Engineer: The target is a recombinase family protein with this sequence: MQKKKAWIYARVSERTQRNLIFYQKDLLCSLAEHMNLEVCGFVHEITKGNTLNTKGIRDILVHVRRKDFDVLLIYDWTRLVIYRDLFMEFKMFCDQHHVSILTIQDIETRFLG

The starting design is an antibody Fv: VH: QVHLEESGGGLVKPGGSLRLSCVASGFTFSRHAMSWIRQAPGKGLEWLSYISRDGEHTSNADSMKGRFTISRDNARSSLYLQVHSLRVEDTAVYYCARMHPVPLPLSDEGGHWGQGTLVTVSS VL: QSALTQPPSASGTPGQRVTISCSGSSSNIGANRVHWYQQLPGTAPKLLIYSNNRRPSGVPDRFSGSRSGTSASLAISGLRSEDEADYYCAALDRRTAVAVFGTGTKVTVL

Backbone model:
């Protein structure tokens, strides 16, 4: 049947780390291929990760609300925000709109042991 | 089966240039990031350069200082390293590898290397 | 470019366990997964361990890896003559955004 749709979010804290955004993108595209997902969006930011109120996260939330995709791919949960309670708030919103969040560590833990 | 074959090495004088090539087969080349790694005689491994799967982003070790340019041609399943202003200390075996600097836990990305091509820089 | 520090050599007799340390910093081993490569004499390096402790297909289970803090360790149990090779650790350094290899360890089987 049709592939589930994925968006990628990548973040670094400083401009000098910009190359790590592209490393994240390559890794997450490879993950999407292993999971048979169609990548249809990519958002990246250079921010401290201390708030959900950023342009990139707001853009993602608009697409979550519109049900434009099924899976959000991030390297790990700290790539979204550095505070766990904010991450769980974001995750609950995604869950309400049937968007799963998948990390490289989730795949490693769940499928590789 | 994954195969990577380097070519373009040889003897060159200091200050000269070479273009190293790597032809890939046995996998979908355009879905994998690629790297160049070198090894001077009797020395260890040195990562040189990375290029993203689509060729839009590259990263280089400081030792390259703009003298080396990585590129790829996905239509030809080929990876390249253009080396300029060669010095005696650039003498090494040069390997291409299906290697991402941050390998995925689901893949053996760093497990596929070519045989290497020797570059000798000597008067 | 900073290399990860390994002992230059290690040795053992057949059947012994040999361990190889790999020391780095908070920006490389402390933040990222460690990989190990085996290089038999005259050949290209071969991936031995990836993602700290995982073995690719075809690598015997007598090879194992671990990572703790800013250090990693490769262990070879039941040492055999064919294990005589150079061994390199590797990790991304997130400060510089480049991959770094260890200085290499030559394993000798006595």
């Amino acid at each position: 049947m049709q592939k589930k749709k994925a968006w990628i979010y990548a973040r670094v804290s400083e401009r000098t780390q910009r190359n790590l955004i592209f490393y994240q993108k390559d890794l997450l595209c490879s993950l999407a291929e292993h999971m048979n997902l169609e990548v249809c969006g990519f958002v990246h930011e250079i921010t401290k990760g201390n708030t959900l109120n950023t342009k990139g996260i707001r853009d993602i939330l608009v697409h979550v609300r519109r049900k434009d995709f099924d899976v959000l791919l991030i390297y790990d949960w700290t790539r979204l925000v550095i505070y766990r309670d904010l991450f769980m708030e974001f995750k609950m919103f995604c869950d309400q709109h049937h968007v799963s969040i998948l990390t490289i560590q989730d795949i490693e833990t769940r499928f590789l042991g | 089966q994954v195969h990577l074959e380097e070519s373009g090495g040889g003897l060159v004088k200091p200050g000269g240039s070479l273009r190293l090539s790597c032809v890939a087969s046995g996998f979908t080349f355009s879905r994998h990031a690629m790297s160049w790694i070198r090894q001077a005689p009797g020395k260890g491994l040195e990562w040189l350069s990375y290029i993203s799967r689509d060729g839009e982003h590259t990263s280089n070790a400081d030792s390259m200082k703009g003298r080396f340019t990585i590129s790829r041609d996905n239509a030809r399943s080929s990876l390249y390293l253009q080396v300029h202003s060669l010095r005696v200390e650039d003498t090494a075996v040069y390997y291409c590898a299906r290697m991402h600097p941050v390998p995925l836990p689901l893949s053996d990305e760093g497990g596929h290397w070519g045989q290497g091509t020797l570059v000798t820089v000597s008067s | 470019q900073s290399a990860l520090t390994q002992p230059p050599s290690a040795s053992g007799t057949p059947g012994q366990r040999v361990t190889i340390s790999c020391s780095g910093s908070s920006s490389n081993i402390g933040a990222n997964r460690v990989h190990w490569y085996q290089q038999l004499p005259g050949t290209a390096p071969k991936l031995l361990i990836y993602s700290n402790n995982r073995r690719p297909s075809g690598v015997p289970d007598r090879f194992s890896g671990s990572r703790s803090g800013t250090s990693a360790s490769l262990a070879i149990s039941g040492l055999r003559s064919e294990d005589e090779a150079d061994y390199y650790c590797a990790a991304l350094d997130r400060r510089t955004a480049v991959a770094v290899f260890g200085t290499g360890t030559k394993v000798t089987v006595l």

How does it sit on the target?

Analyst: Every structure and outcome here is a computed prediction, untested by experiment. Numbering runs sequentially along each chain, without an antibody scheme.

The Fv mainly covers two helical stretches. On the first, target Y23 is surrounded by heavy-chain Y50, S59, H100 and P101 and light-chain L92 and A97, while heavy-chain R31 and R53 meet target E33. On the second, heavy-chain P105 and L106 in CDR-H3 lie against target I104, I107 and E108. Light-chain R33 forms a salt bridge with that E108, and light-chain R54 reaches target L112.

Engineer: The first design swaps L to S at position 104 in heavy-chain CDR-H3. What happens?

Analyst: The leucine rests against target L27, S30 and I104. The swap is predicted to strengthen binding, so this becomes the parent sequence. Serine only grazes L27, but heavy-chain V102 gains contact with target Y23, and heavy-chain L106 with target L31. A smaller residue may let the loop settle more closely.

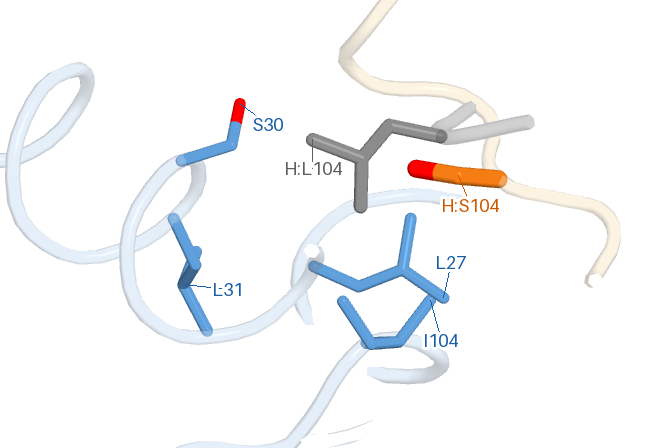
Heavy-chain L to S at position 104 near target L27, S30, L31 and I104, with the old side chain gray, the new one orange and target residues blue. Here and below, any dashes link polar atoms that lie close in one sampled model; the text follows the consensus of the predictions, so the two can differ.

Engineer: What about heavy-chain P to D at position 103, with light-chain R to G at position 33, Y to N at position 50 and R to Y at position 54?

Analyst: P103 and the framework Y50 have no consistent target contact, while R33 pairs with target E108 and R54 lies on target L112. Together the swaps are expected to hurt badly, and no reliable pose emerges. Losing the arginine contacts is a plausible cause.

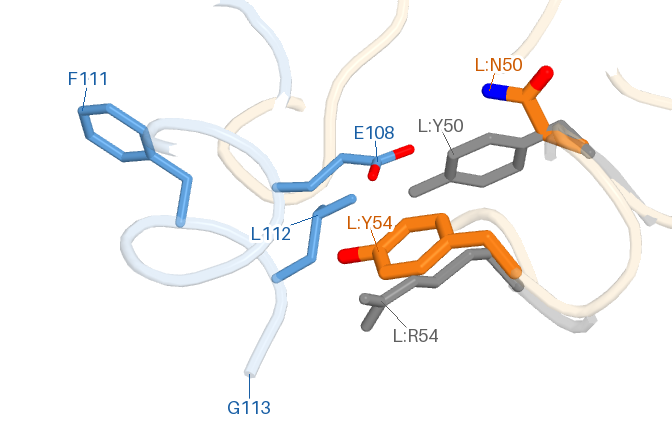
Light-chain R to Y at position 54 and Y to N at position 50, overlaid on the parent pose near target E108, F111 and L112.

Engineer: And R to N at position 95, in light-chain CDR-L3?

Analyst: That arginine only brushes target T16. Replacing it is predicted to weaken binding sharply, leaving the placement uncertain. So faint a contact doesn't explain the loss.

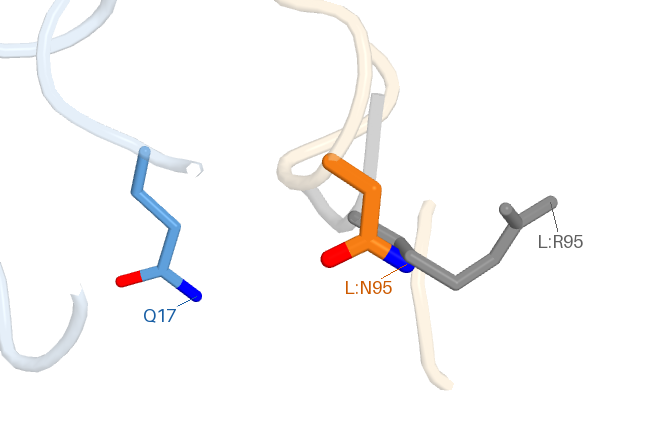
Light-chain R to N at position 95 beside target Q17.

Engineer: How does light-chain R to S at position 54 fare?

Analyst: This CDR-L2 arginine leans on target L112. Binding is predicted to weaken greatly, and the complex has no dependable arrangement. Serine may be unable to replace the packing of arginine's long side chain, or the charge may matter.

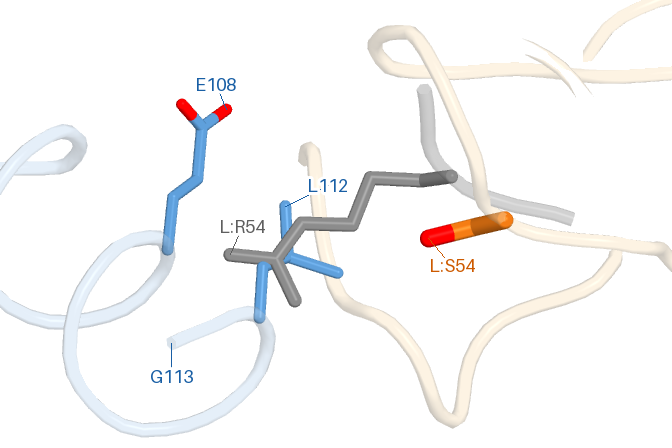
Light-chain R to S at position 54 near target E108, L112 and G113.

Engineer: Suppose we combine heavy-chain R to Y at position 31, H to L at position 100 and P to V at position 101 with light-chain Y to W at position 50.

Analyst: In the parent sequence, R31 forms a salt bridge with target E33. H100 hydrogen-bonds to the backbone of target Y23 and contacts Y23, D26 and L27. P101 also meets Y23, and light-chain Y50 has no lasting contact. The combination is expected to hurt considerably.

The tryptophan reaches target E108 and L112, and contacts appear elsewhere with target N19 and D26. But Y31 touches E33 without a salt bridge, L100 and V101 only skim the helix, and heavy-chain V102 loses target Y23 and Y75. A looser CDR-H3 probably outweighs the gains.

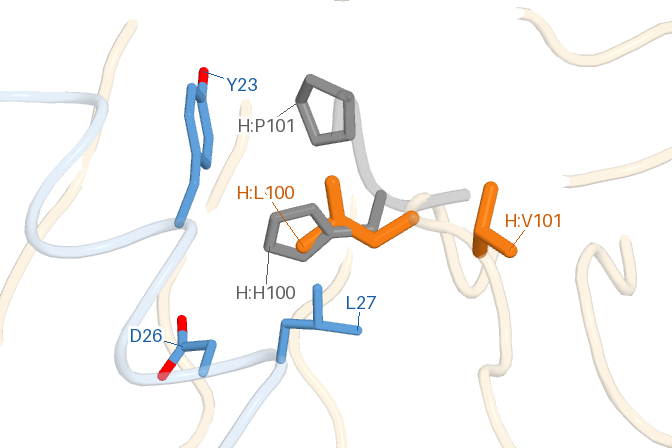
Heavy-chain H to L at position 100 and P to V at position 101 beside target Y23, D26 and L27.

Engineer: What does heavy-chain S to R at position 52 do?

Analyst: This CDR-H2 serine lightly touches target D26. Arginine is predicted to weaken binding severely, with no trustworthy pose. A positive charge near aspartate looks attractive, but there may be too little room for it.

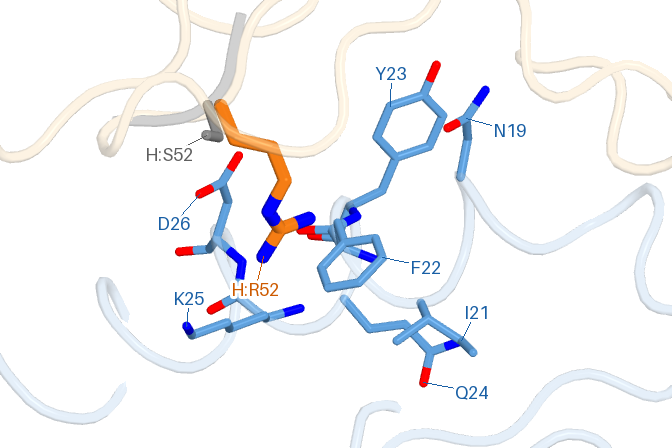
Heavy-chain S to R at position 52, overlaid on the parent pose near target F22, Y23 and D26.

Engineer: Take heavy-chain Y to V at position 50, P to Y at position 101 and P to N at position 105, plus light-chain A to N at position 97.

Analyst: Y50, P101 and A97 all engage target Y23. Y50 also hydrogen-bonds to target D26, A97 touches target L20, and P105 sits on target I104 and E108. These swaps are expected to hurt greatly, and the Fv cannot be placed reliably. They may disturb both helical contacts while removing prolines that shape CDR-H3.

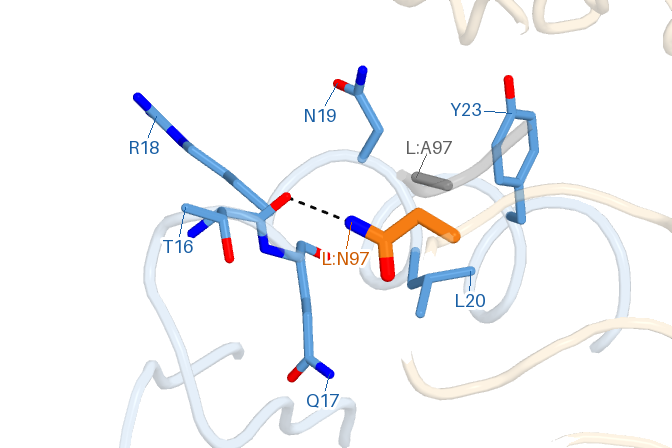
Light-chain A to N at position 97 near target N19, L20 and Y23.

Engineer: And heavy-chain S to K at position 52?

Analyst: The serine, again, just reaches target D26. Lysine is predicted to weaken binding drastically, leaving the pose unresolved. Two long, positive residues now fare alike, which suggests a cramped site.

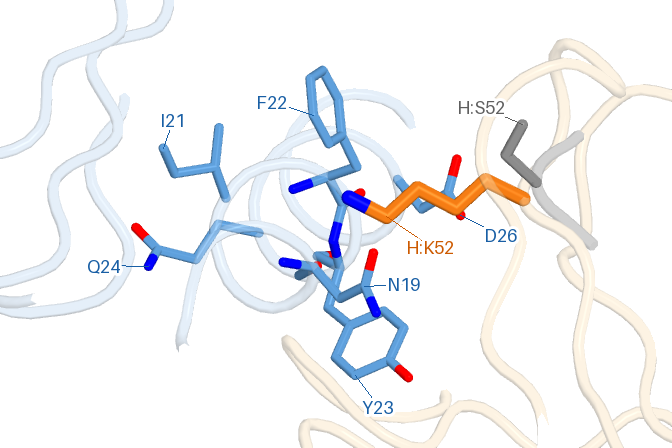
Heavy-chain S to K at position 52, overlaid on the parent pose near target F22, Y23 and D26.

Engineer: What comes of light-chain R to D at position 94?

Analyst: This CDR-L3 arginine sits near target R79, positive beside positive. Predicted binding is essentially unchanged, so the parent sequence stays. Aspartate rests against target L20 without forming a salt bridge to R79. Removing the repulsion alone apparently gains little.

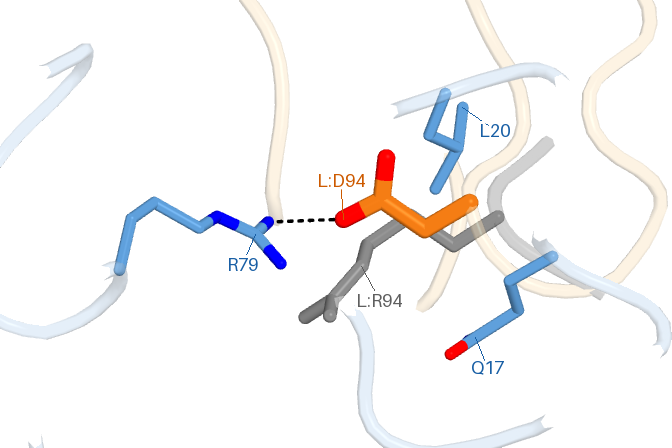
Light-chain R to D at position 94 with target Q17, L20 and R79.

Engineer: How about light-chain R to Y at position 54 by itself?

Analyst: The arginine's partner is target L112. The swap is expected to hurt substantially, and no clear pose remains. Neither small serine nor bulky tyrosine substitutes, so arginine's flexible reach or its charge, with target E108 nearby, may be what counts.

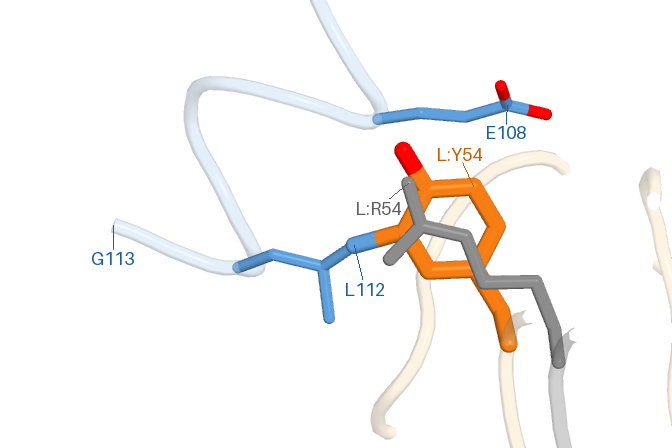
Light-chain R to Y at position 54 near target E108, L112 and G113.

Engineer: Consider heavy-chain Y to L at position 50, S to R at position 52, H to N at position 57 and L to Y at position 106.

Analyst: Y50 contacts target Y23 and D26, S52 grazes D26, H57 lies on target F22, and L106 meets target L31, H34 and I107. The set is predicted to weaken binding markedly, with no credible placement. Arginine at position 52 is damaging alone and could suffice, so the others can't be judged.

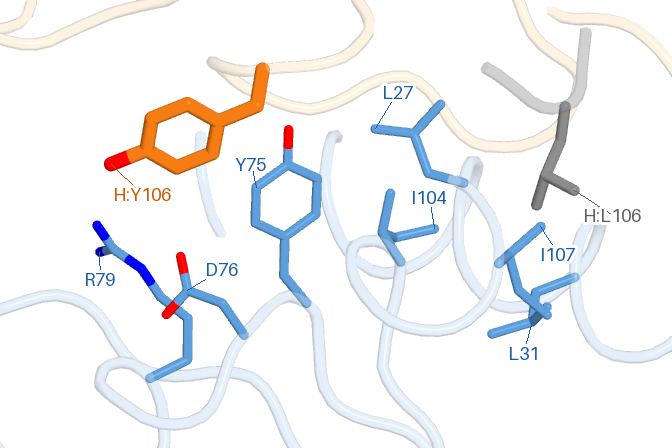
Heavy-chain L to Y at position 106, overlaid on the parent pose near target L27, L31 and I107.

Engineer: What follows from heavy-chain R to Y at position 53?

Analyst: This CDR-H2 arginine touches target C29 and forms a salt bridge with target E33. Tyrosine is expected to hurt a great deal, and the pose becomes uncertain. The neutral ring cannot preserve the charge pair, which is the likely reason.

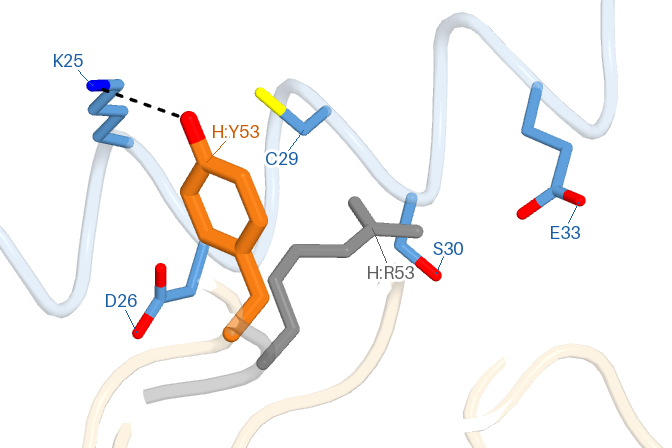
Heavy-chain R to Y at position 53 beside target C29, S30 and E33.

Engineer: And heavy-chain R to H at position 53, E to D at position 56 and P to I at position 103, with light-chain R to D at position 94?

Analyst: R53 holds target C29 and E33, E56 and P103 lack stable contacts, and R94 lies near target R79. Binding is predicted to weaken steeply, without a settled pose. Histidine is shorter and mostly uncharged, so losing the E33 bridge is again a suspect, though it isn't isolated here.

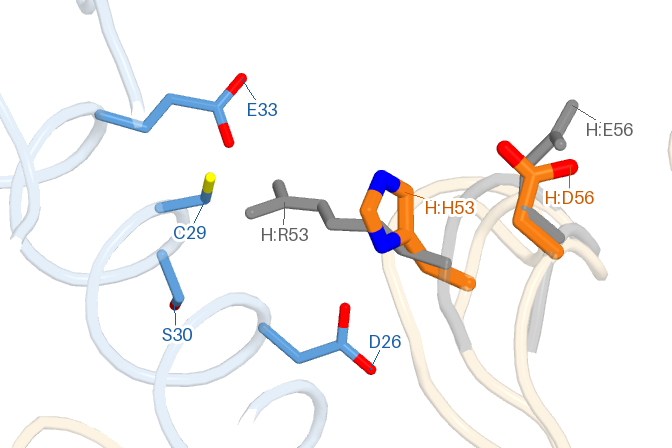
Heavy-chain R to H at position 53 and E to D at position 56 near target D26, C29 and E33.

Engineer: What about heavy-chain P to I at position 105?

Analyst: The proline nestles against target I104 and E108. This swap is expected to hurt severely, and new contacts can't be assigned with confidence. Isoleucine is also nonpolar, so proline's compact ring or backbone constraint probably matters.

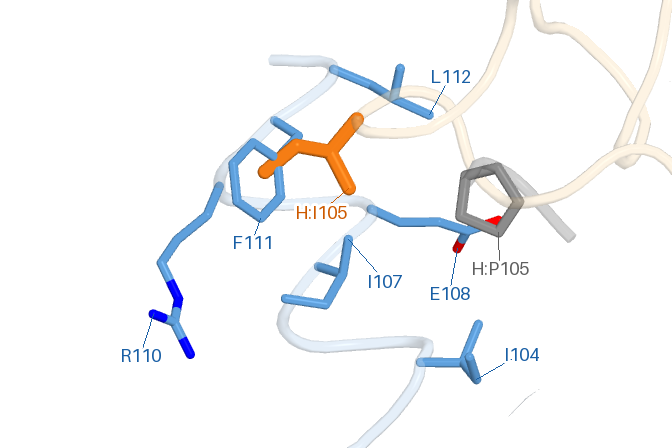
Heavy-chain P to I at position 105, overlaid on the parent pose near target I104, E108 and F111.

Engineer: Another design has heavy-chain Y to S at position 50, with light-chain R to L at position 33, L to I at position 92 and A to L at position 97. How does it do?

Analyst: Y50 engages target Y23 and D26, R33 pairs with target E108, and L92 and A97 both meet target L20 and Y23. The swaps are predicted to weaken binding greatly, giving no reliable complex. Disrupted packing around Y23 and the loss of a charge pair could both contribute.

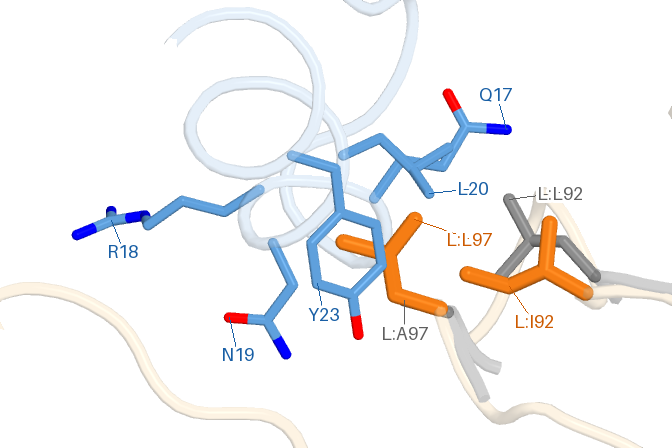
Light-chain A to L at position 97 and L to I at position 92, overlaid on the parent pose near target L20 and Y23.

Engineer: What if we make heavy-chain Y to R at position 50 and V to N at position 102, plus light-chain S to D at position 51 and R to Q at position 94?

Analyst: Y50 meets target Y23 and D26, and V102 lies among target Y23, L27 and Y75. S51 brushes target E108, and R94 is near target R79. This is expected to hurt badly, with the placement left in doubt. Polar residues may suit the nonpolar patch poorly, and aspartate may repel E108.

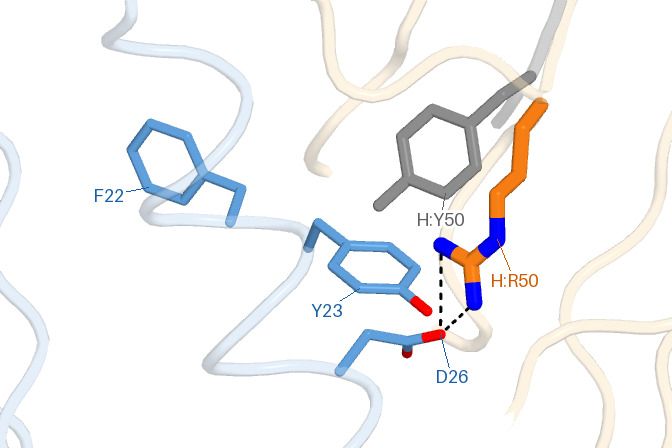
Heavy-chain Y to R at position 50 beside target F22, Y23 and D26.

Engineer: And heavy-chain V to L at position 102 and D to R at position 108, with light-chain R to D at position 94 and V to E at position 98?

Analyst: V102 contacts target Y23, L27 and Y75, and R94 is close to target R79. Heavy-chain D108 and light-chain V98 have no persistent target contact. The combination is predicted to strengthen binding greatly, and all four swaps are kept.

Leucine retains valine's partners and adds target Q24. D94 now forms a salt bridge with R79, makes a backbone hydrogen bond with target Q17 and touches target L20. The other two new residues still lack consistent contacts. Heavy-chain S52 gains packing and H100 a hydrogen bond with target D26, while heavy-chain L106 loses target I107. Fuller packing and matched charges probably help, but the position 94 swap makes little difference alone, and no single swap can take the credit.

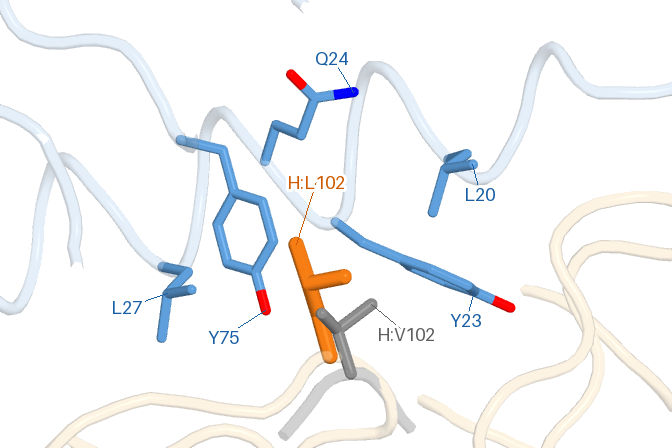
Heavy-chain V to L at position 102 among target Y23, Q24, L27 and Y75.

Engineer: Which design is best overall?

Analyst: That one, which carries those four swaps plus heavy-chain L to S at position 104. Its interface is confidently modelled, and it is predicted to bind far more strongly than the starting design. Its sequence is: VH: QVHLEESGGGLVKPGGSLRLSCVASGFTFSRHAMSWIRQAPGKGLEWLSYISRDGEHTSNADSMKGRFTISRDNARSSLYLQVHSLRVEDTAVYYCARMHPLPSPLSREGGHWGQGTLVTVSS VL: QSALTQPPSASGTPGQRVTISCSGSSSNIGANRVHWYQQLPGTAPKLLIYSNNRRPSGVPDRFSGSRSGTSASLAISGLRSEDEADYYCAALDDRTAEAVFGTGTKVTVL

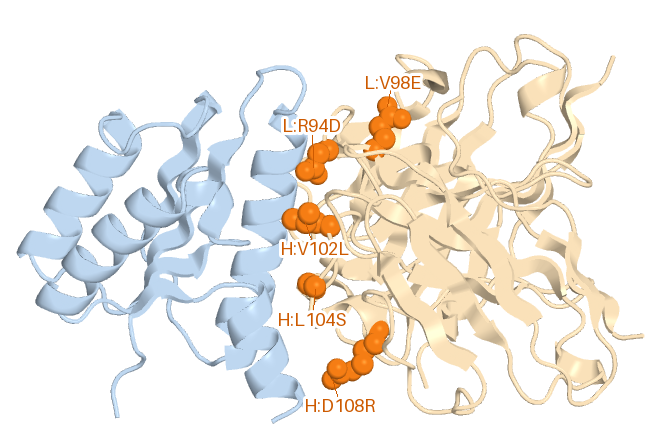
The whole final complex, with the target pale blue, the binder pale orange and side chains that differ from the start as orange spheres.

Engineer: So what does this target want from a binder?

Analyst: The predictions favor close packing around target L20, Y23 and L27, supplied by rings at heavy-chain Y50, H100 and P101 and by nonpolar side chains at heavy-chain L102 and light-chain L92 and A97. In CDR-H3, they also favor a small serine at position 104 and proline at position 105.

Around that core, they favor complementary charges: heavy-chain R31 and R53 for target E33, light-chain R33 for target E108 and, alongside its accompanying swaps, light-chain D94 for target R79. Many of these preferences rest on contacts and combined swaps. Single swaps give the clearest predicted warnings: avoid long, positive residues at heavy-chain position 52, and be wary of replacing heavy-chain R53 or P105, or light-chain R54 or R95.